Engineer: A phenylalanine on a loop marks our site on 30S ribosomal protein S1 from Pseudonocardiaceae. The target sequence is: MSQYQVSQAVWRDFLAQHADGGVIDATVTWALPFGALVELPPGVPGLLSRPAWTAEAEAGERVEVRIASLDVENRRVSVVPA

The starting design, a helical minibinder of 75 residues, is: SFLIPYLINRIGEELEKSPAGLGEVLSISLDYYLKMREAAKIESPEERRRKMAEAFKEAERKLKELLERLEAANQ

Predicted starting complex, target first:
């Protein structure tokens, strides 16, 4: 579906690194009026939606999140504030 | 052109009326962001510009279509 998804190796490392479902330090990549795009180590893209995220943010800022759902087909996640 | 920022703001206004479409606009935005980031790595200035233009036109088309659907659904 997505033409630009992370490699299988990155996705596998991501799943292993966050298997316990804990808090993750993500970096905002694009702040939007309805949420933000973020990146979770080791490089997986994520979607943070309003109203789940109300803090003002700029690209490059760190935010603490938890995974809300996985999109395995596109190797990306939806997240909520921790 | 500032069309993409305008479309994003207009879609945001429609989402205040009804949240249907939030996942779609986030997905279009992410795809656009990733395509632009990959295009920025291209060494040839001509090919870089072409790939960025392609990403922009595709995102513009998808956002316009989404906005039209949301406007119709909300009015």
């Amino acid at each position: 579906m997505s033409q630009y998804q992370v490699s299988q190796a990155v996705w596998r490392d991501f799943l292993a690194q966050h298997a316990d479902g804990g808090v993750i330090d993500a970096t905002v990549t694009w702040a939007l009026p309805f949420g933000a795009l973020v990146e979770l180590p080791p490089g997986v893209p994520g979607l943070l939606s309003r109203p789940a995220w109300t803090a003002e943010a700029e690209a490059g800022e760190r935010v603490e999140v938890r995974i809300a759902s996985l999109d395995v087909e596109n190797r990306r996640v939806s997240v909520v504030p921790a | 052109s500032f069309l993409i920022p305008y479309l994003i703001n207009r879609i945001g206004e429609e989402l205040e009326k009804s949240p249907a479409g939030l996942g779609e606009v986030l997905s279009i935005s992410l795809d656009y962001y990733l395509k632009m980031r990959e295009a920025a790595k291209i060494e040839s200035p001509e090919e870089r510009r072409r790939k960025m233009a392609e990403a922009f036109k595709e995102a513009e088309r998808k956002l316009k279509e989404l906005l039209e659907r949301l406007e119709a659904a909300n009015q």

Analyst: Every structure and binding outcome here is a prediction, with no experiment behind it.

Engineer: Is the binder mutation S29I, in helix 2, tolerated without loss of affinity?

Analyst: Yes, predicted affinity is about the same. Serine rests against the target's W30, and isoleucine also reaches its L32 and F34. The extra nonpolar contact brings no evident benefit, so the starting design remains the current lead.

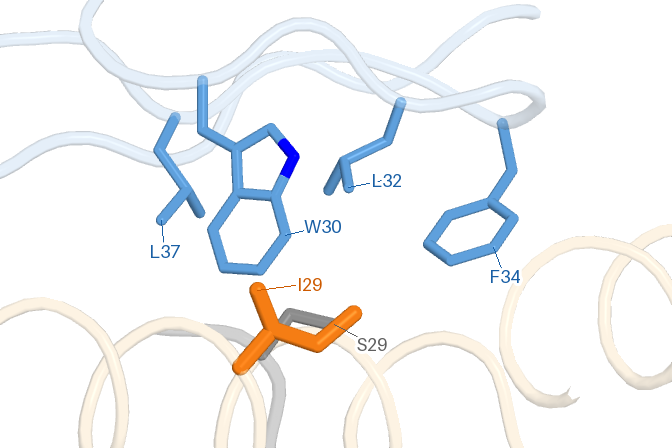
S29I is shown with target W30, L32, F34 and L37, with the old side chain in gray, the new one in orange and target residues in blue. Dashes in these pictures mark polar contacts in a single prediction; only those that persist from model to model count as bonds in the text.

Engineer: If we introduce L22T, also in helix 2, should we expect the binder to improve?

Analyst: Yes, expect a large improvement. Leucine lies against target F34 and S49, whereas the smaller, more polar threonine only grazes them. Binder L26 gains contact with target G35, while binder S27 loses its hydrogen bond to target R76. Less bulk may let the helix settle better against the loop. This mutant becomes the current lead.

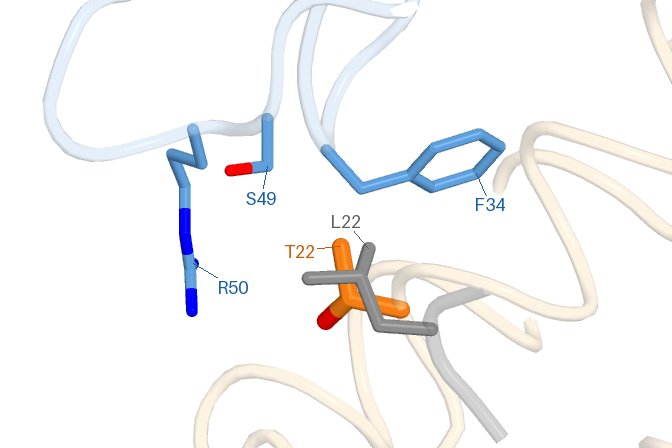
L22T is shown with target F34, S49 and R50.

Engineer: Does K35A, further along helix 2, make it a weaker binder?

Analyst: No, a stronger one in the prediction. Both lysine and alanine touch target Y4, so the contacts don't explain the gain. Alanine's preference for helices may contribute. K35A joins L22T in the current lead.

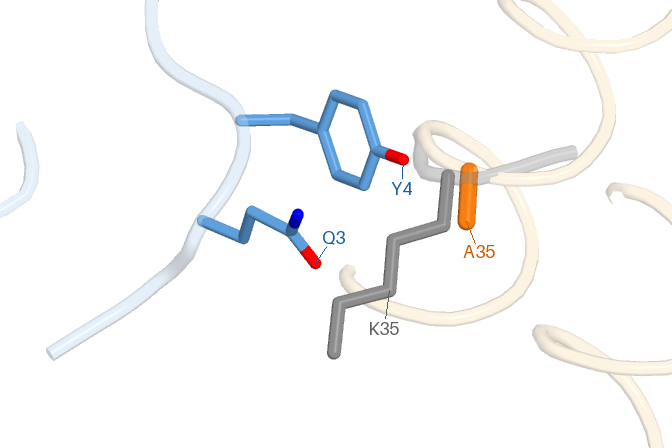
K35A is shown with target Q3 and Y4.

Engineer: How would you characterise the impact of V25Y, in helix 2, on the bound state?

Analyst: The modelled bound state is greatly destabilised. Valine sits against target F34, but tyrosine instead meets target L32 and P33, hydrogen bonding to the P33 backbone. Binder I8 and L26 also lose F34, although binder E16 picks it up. The large ring probably disrupts the nonpolar packing around F34, and we keep valine.

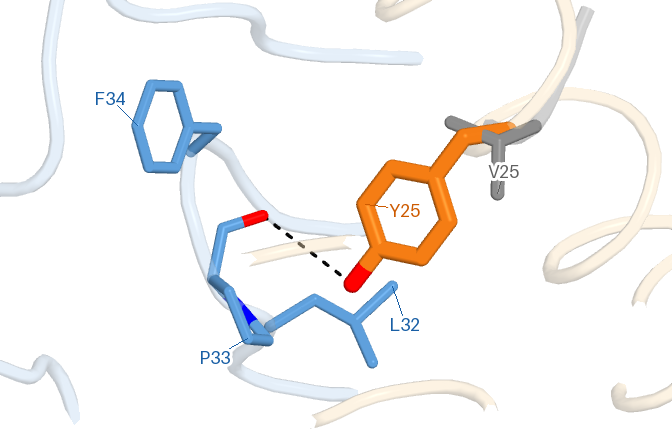
V25Y is shown with target L32, P33 and F34.

Engineer: Relative to the current lead, is the V25A mutant a tighter or a looser binder?

Analyst: Tighter, by prediction. Alanine keeps valine's contact with target F34, and binder I11 in helix 1 now reaches that ring too. Taken with the tyrosine result, this suggests that a small side chain leaves F34 room to nestle between the helices. The current lead now carries L22T, K35A and V25A.

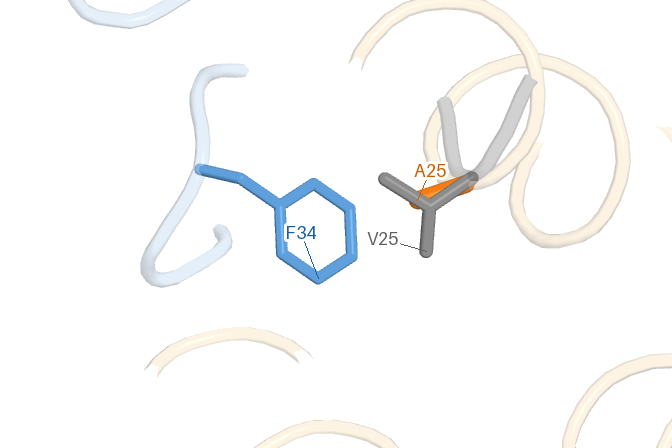
V25A is shown with target F34.

Engineer: How does Y33M, in helix 2, alter the way the binder recognises the target?

Analyst: Predicted recognition is essentially unchanged. Methionine covers the same target strand residues as tyrosine, T29, W30 and L37, so a flexible nonpolar chain seems able to stand in for the ring. The current lead keeps tyrosine.

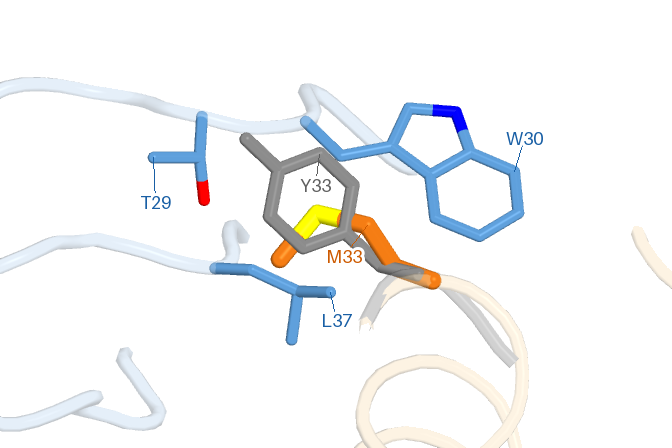
Y33M is shown with target T29, W30 and L37.

Engineer: Is I4V, early in helix 1, tolerated without loss of affinity?

Analyst: Yes, with computed affinity about level. Neither isoleucine nor the shorter valine makes lasting contact with the target, which probably explains the indifference. The mutation isn't carried forward.

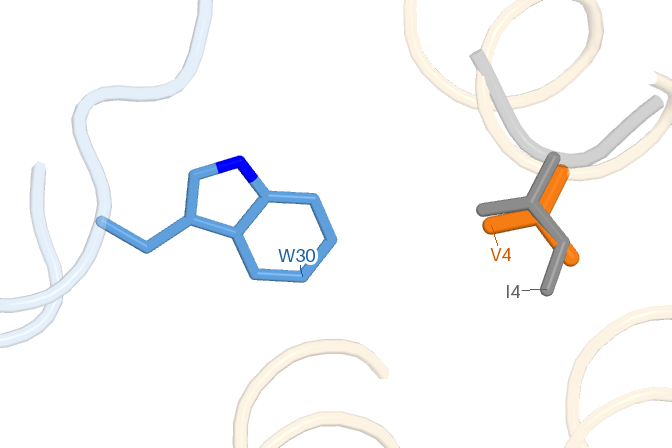
I4V is shown with target W30.

Engineer: If we introduce L34V in the binder's helix 2, should we expect an improvement?

Analyst: No, expect a decline. Valine touches target Y4 as leucine does, so no lost partner accounts for it. Being shorter and branched close to the backbone, valine may cover the ring less well or suit the helix less. Leucine stays.

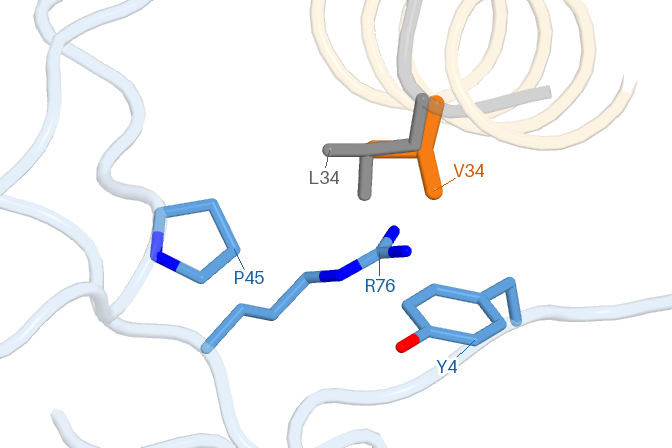
L34V is shown with target Y4, P45 and R76.

Engineer: Does L30P, in the middle of helix 2, make this a weaker binder?

Analyst: Yes, it is predicted to be far weaker. Leucine sits among target L37, P45, L47 and R76. Proline keeps those neighbours, and binder S29 even gains target L37. But proline lacks the backbone amide hydrogen that a helix relies on and fills less space, so distortion or a poorer fit is plausible. The current lead stands.

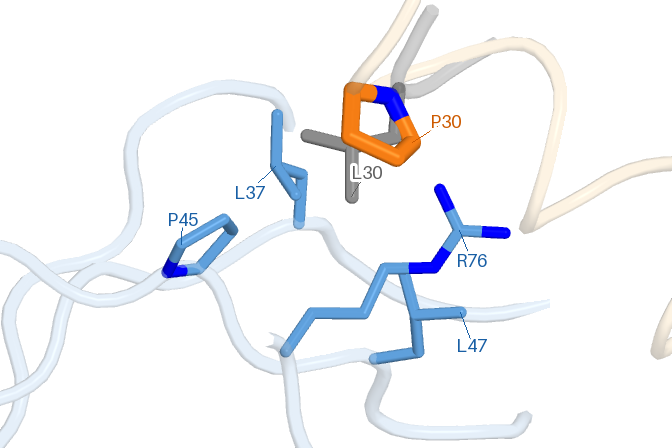
L30P is shown with target L37, P45, L47 and R76.

Engineer: What is the impact of L26F, a turn earlier, on the bound state?

Analyst: It is destabilised in the model. Leucine contacts target F34, G35, L47 and S49. Phenylalanine keeps these and adds target L32, A36 and L37, but binder I11 loses F34. The ring may crowd the loop, so touching more residues need not mean fitting better. We retain leucine.

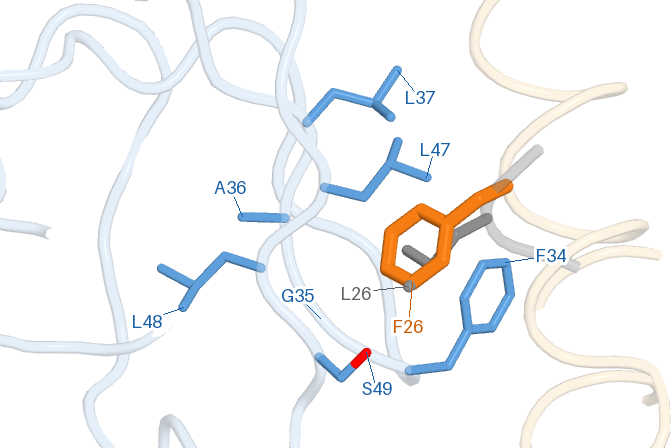
L26F is shown with target F34, G35, A36, L37, L47, L48 and S49.

Engineer: With S29I now placed on the current lead, is the mutant tighter or looser?

Analyst: Neither; predicted affinity roughly matches. Isoleucine keeps serine's contact with target W30 and adds target L32, while binder D31 gains a hydrogen bond to target S2. As on the starting design, the additions make little difference, and serine stays.

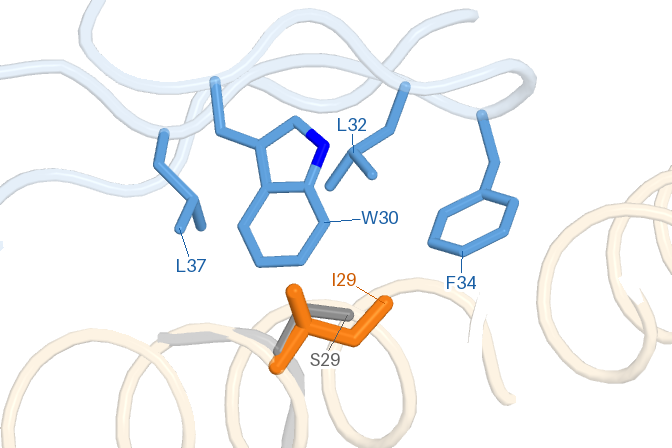
S29I is shown with target W30, L32, F34 and L37.

Engineer: How does Y32T, in helix 2, alter recognition of the target?

Analyst: Modelled recognition hardly changes. Tyrosine leans on target W30, whereas threonine has no consistent partner, and binder S29 gains contact with target L37. The ring seems dispensable, perhaps because other binder residues still cover W30. The current lead is unchanged.

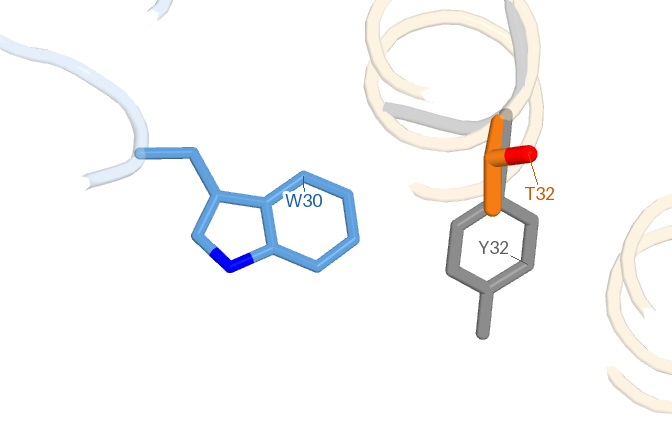
Y32T is shown with target W30.

Engineer: Can helix 1 take I8Y without loss of affinity?

Analyst: No, predicted affinity falls. Tyrosine meets the same target residues as isoleucine: W30, L32, P33 and F34. Elsewhere, binder T22 gains target S49 and binder S29 loses target W30, hinting that the bulkier side chain shifts how the helices sit. Isoleucine stays.

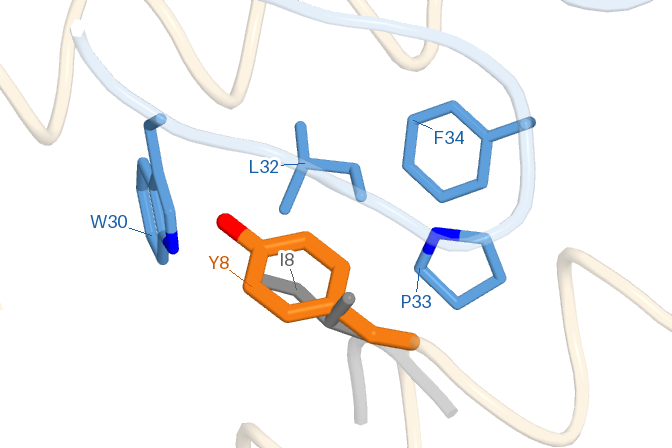
I8Y is shown with target W30, L32, P33 and F34.

Engineer: Should we expect the binder to improve with Y33F?

Analyst: No, expect no meaningful change. Phenylalanine keeps target T29 and L37 but gives up tyrosine's contact with W30. Together with the methionine mutant, this suggests that the hydroxyl contributes little. The mutation isn't adopted.

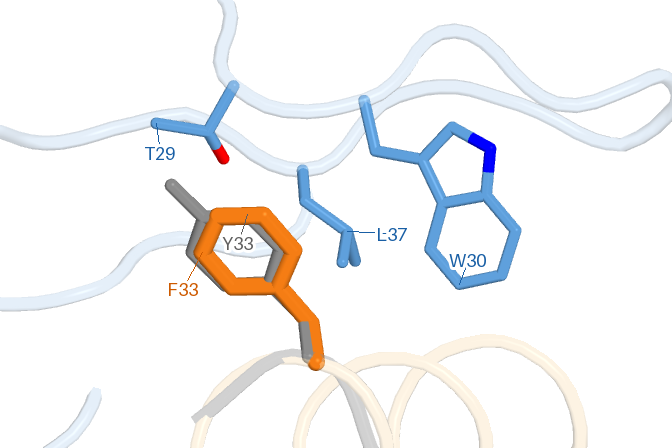
Y33F is shown with target T29, W30 and L37.

Engineer: Does L15F, in helix 1, weaken the binder?

Analyst: No, computed binding is much the same. Either side chain rests on target F34, and in the mutant binder T22 also contacts F34 and hydrogen bonds to target S49. There appears to be room for a ring here but no reward, so leucine remains.

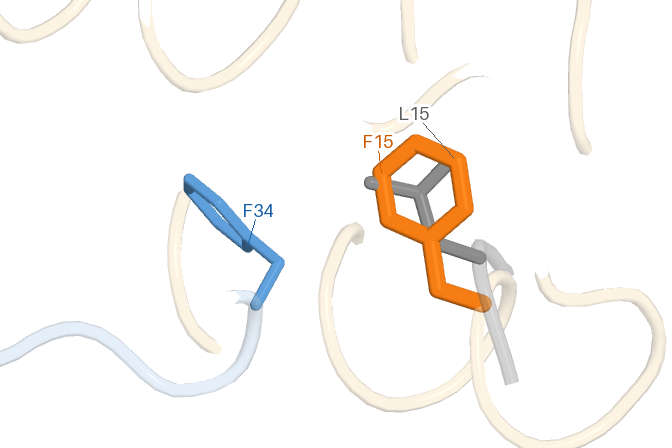
L15F is shown with target F34.

Engineer: How would you characterise the effect of L30F on the bound state?

Analyst: The predicted bound state is severely destabilised. Phenylalanine has the same target partners as leucine, L37, P45, L47 and R76, so the contacts alone don't explain it. With proline also faring badly, I infer that this spot needs leucine's size and shape on a regular helix. The mutant is set aside.

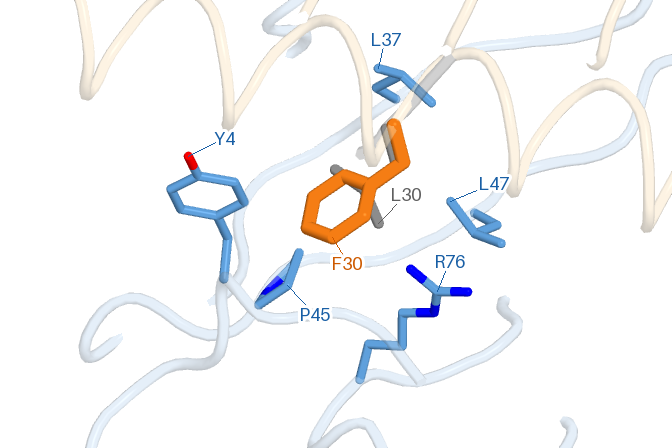
L30F is shown with target Y4, L37, P45, L47 and R76.

Engineer: Which design ranks best overall?

Analyst: The one carrying L22T, V25A and K35A. It is predicted to bind far better than the start, and its interface is modelled with confidence. Its sequence is: SFLIPYLINRIGEELEKSPAGTGEALSISLDYYLAMREAAKIESPEERRRKMAEAFKEAERKLKELLERLEAANQ

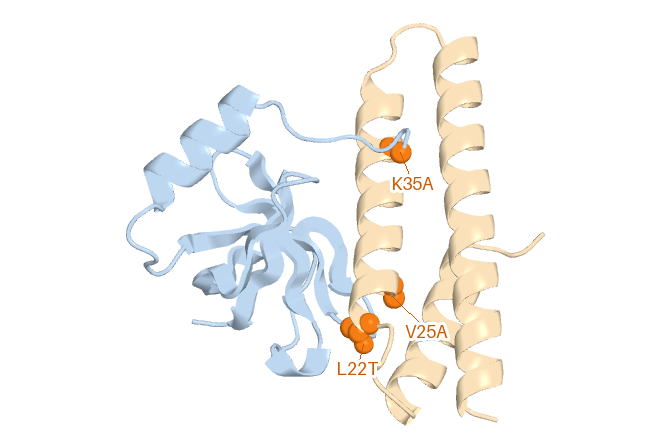
The whole final complex is shown with the target in pale blue, the binder in pale orange and the side chains changed by L22T, V25A and K35A as orange spheres.

Engineer: So what does this target want from a binder?

Analyst: The predictions favor nonpolar side chains of the right size. Target F34 is surrounded by binder I8, I11, L15, A25 and L26, with small residues preferred nearby: alanine at 25 and threonine at 22. On the target's strands, binder L26 and especially L30 appear to carry the interface, and leucine beats valine at binder position 34, against target Y4.

Binder D31 and R37 form salt bridges with target R76 and E39 respectively, though no mutant tests their worth. There is more freedom around target W30, where binder position 29 accepts serine or isoleucine, 32 tyrosine or threonine, and 33 tyrosine, phenylalanine or methionine.

The predictions argue against tyrosine at binder positions 8 and 25, phenylalanine at 26 and 30, and proline at 30. They favor leaving room for the target's F34 loop over adding bulk to reach more of the surface.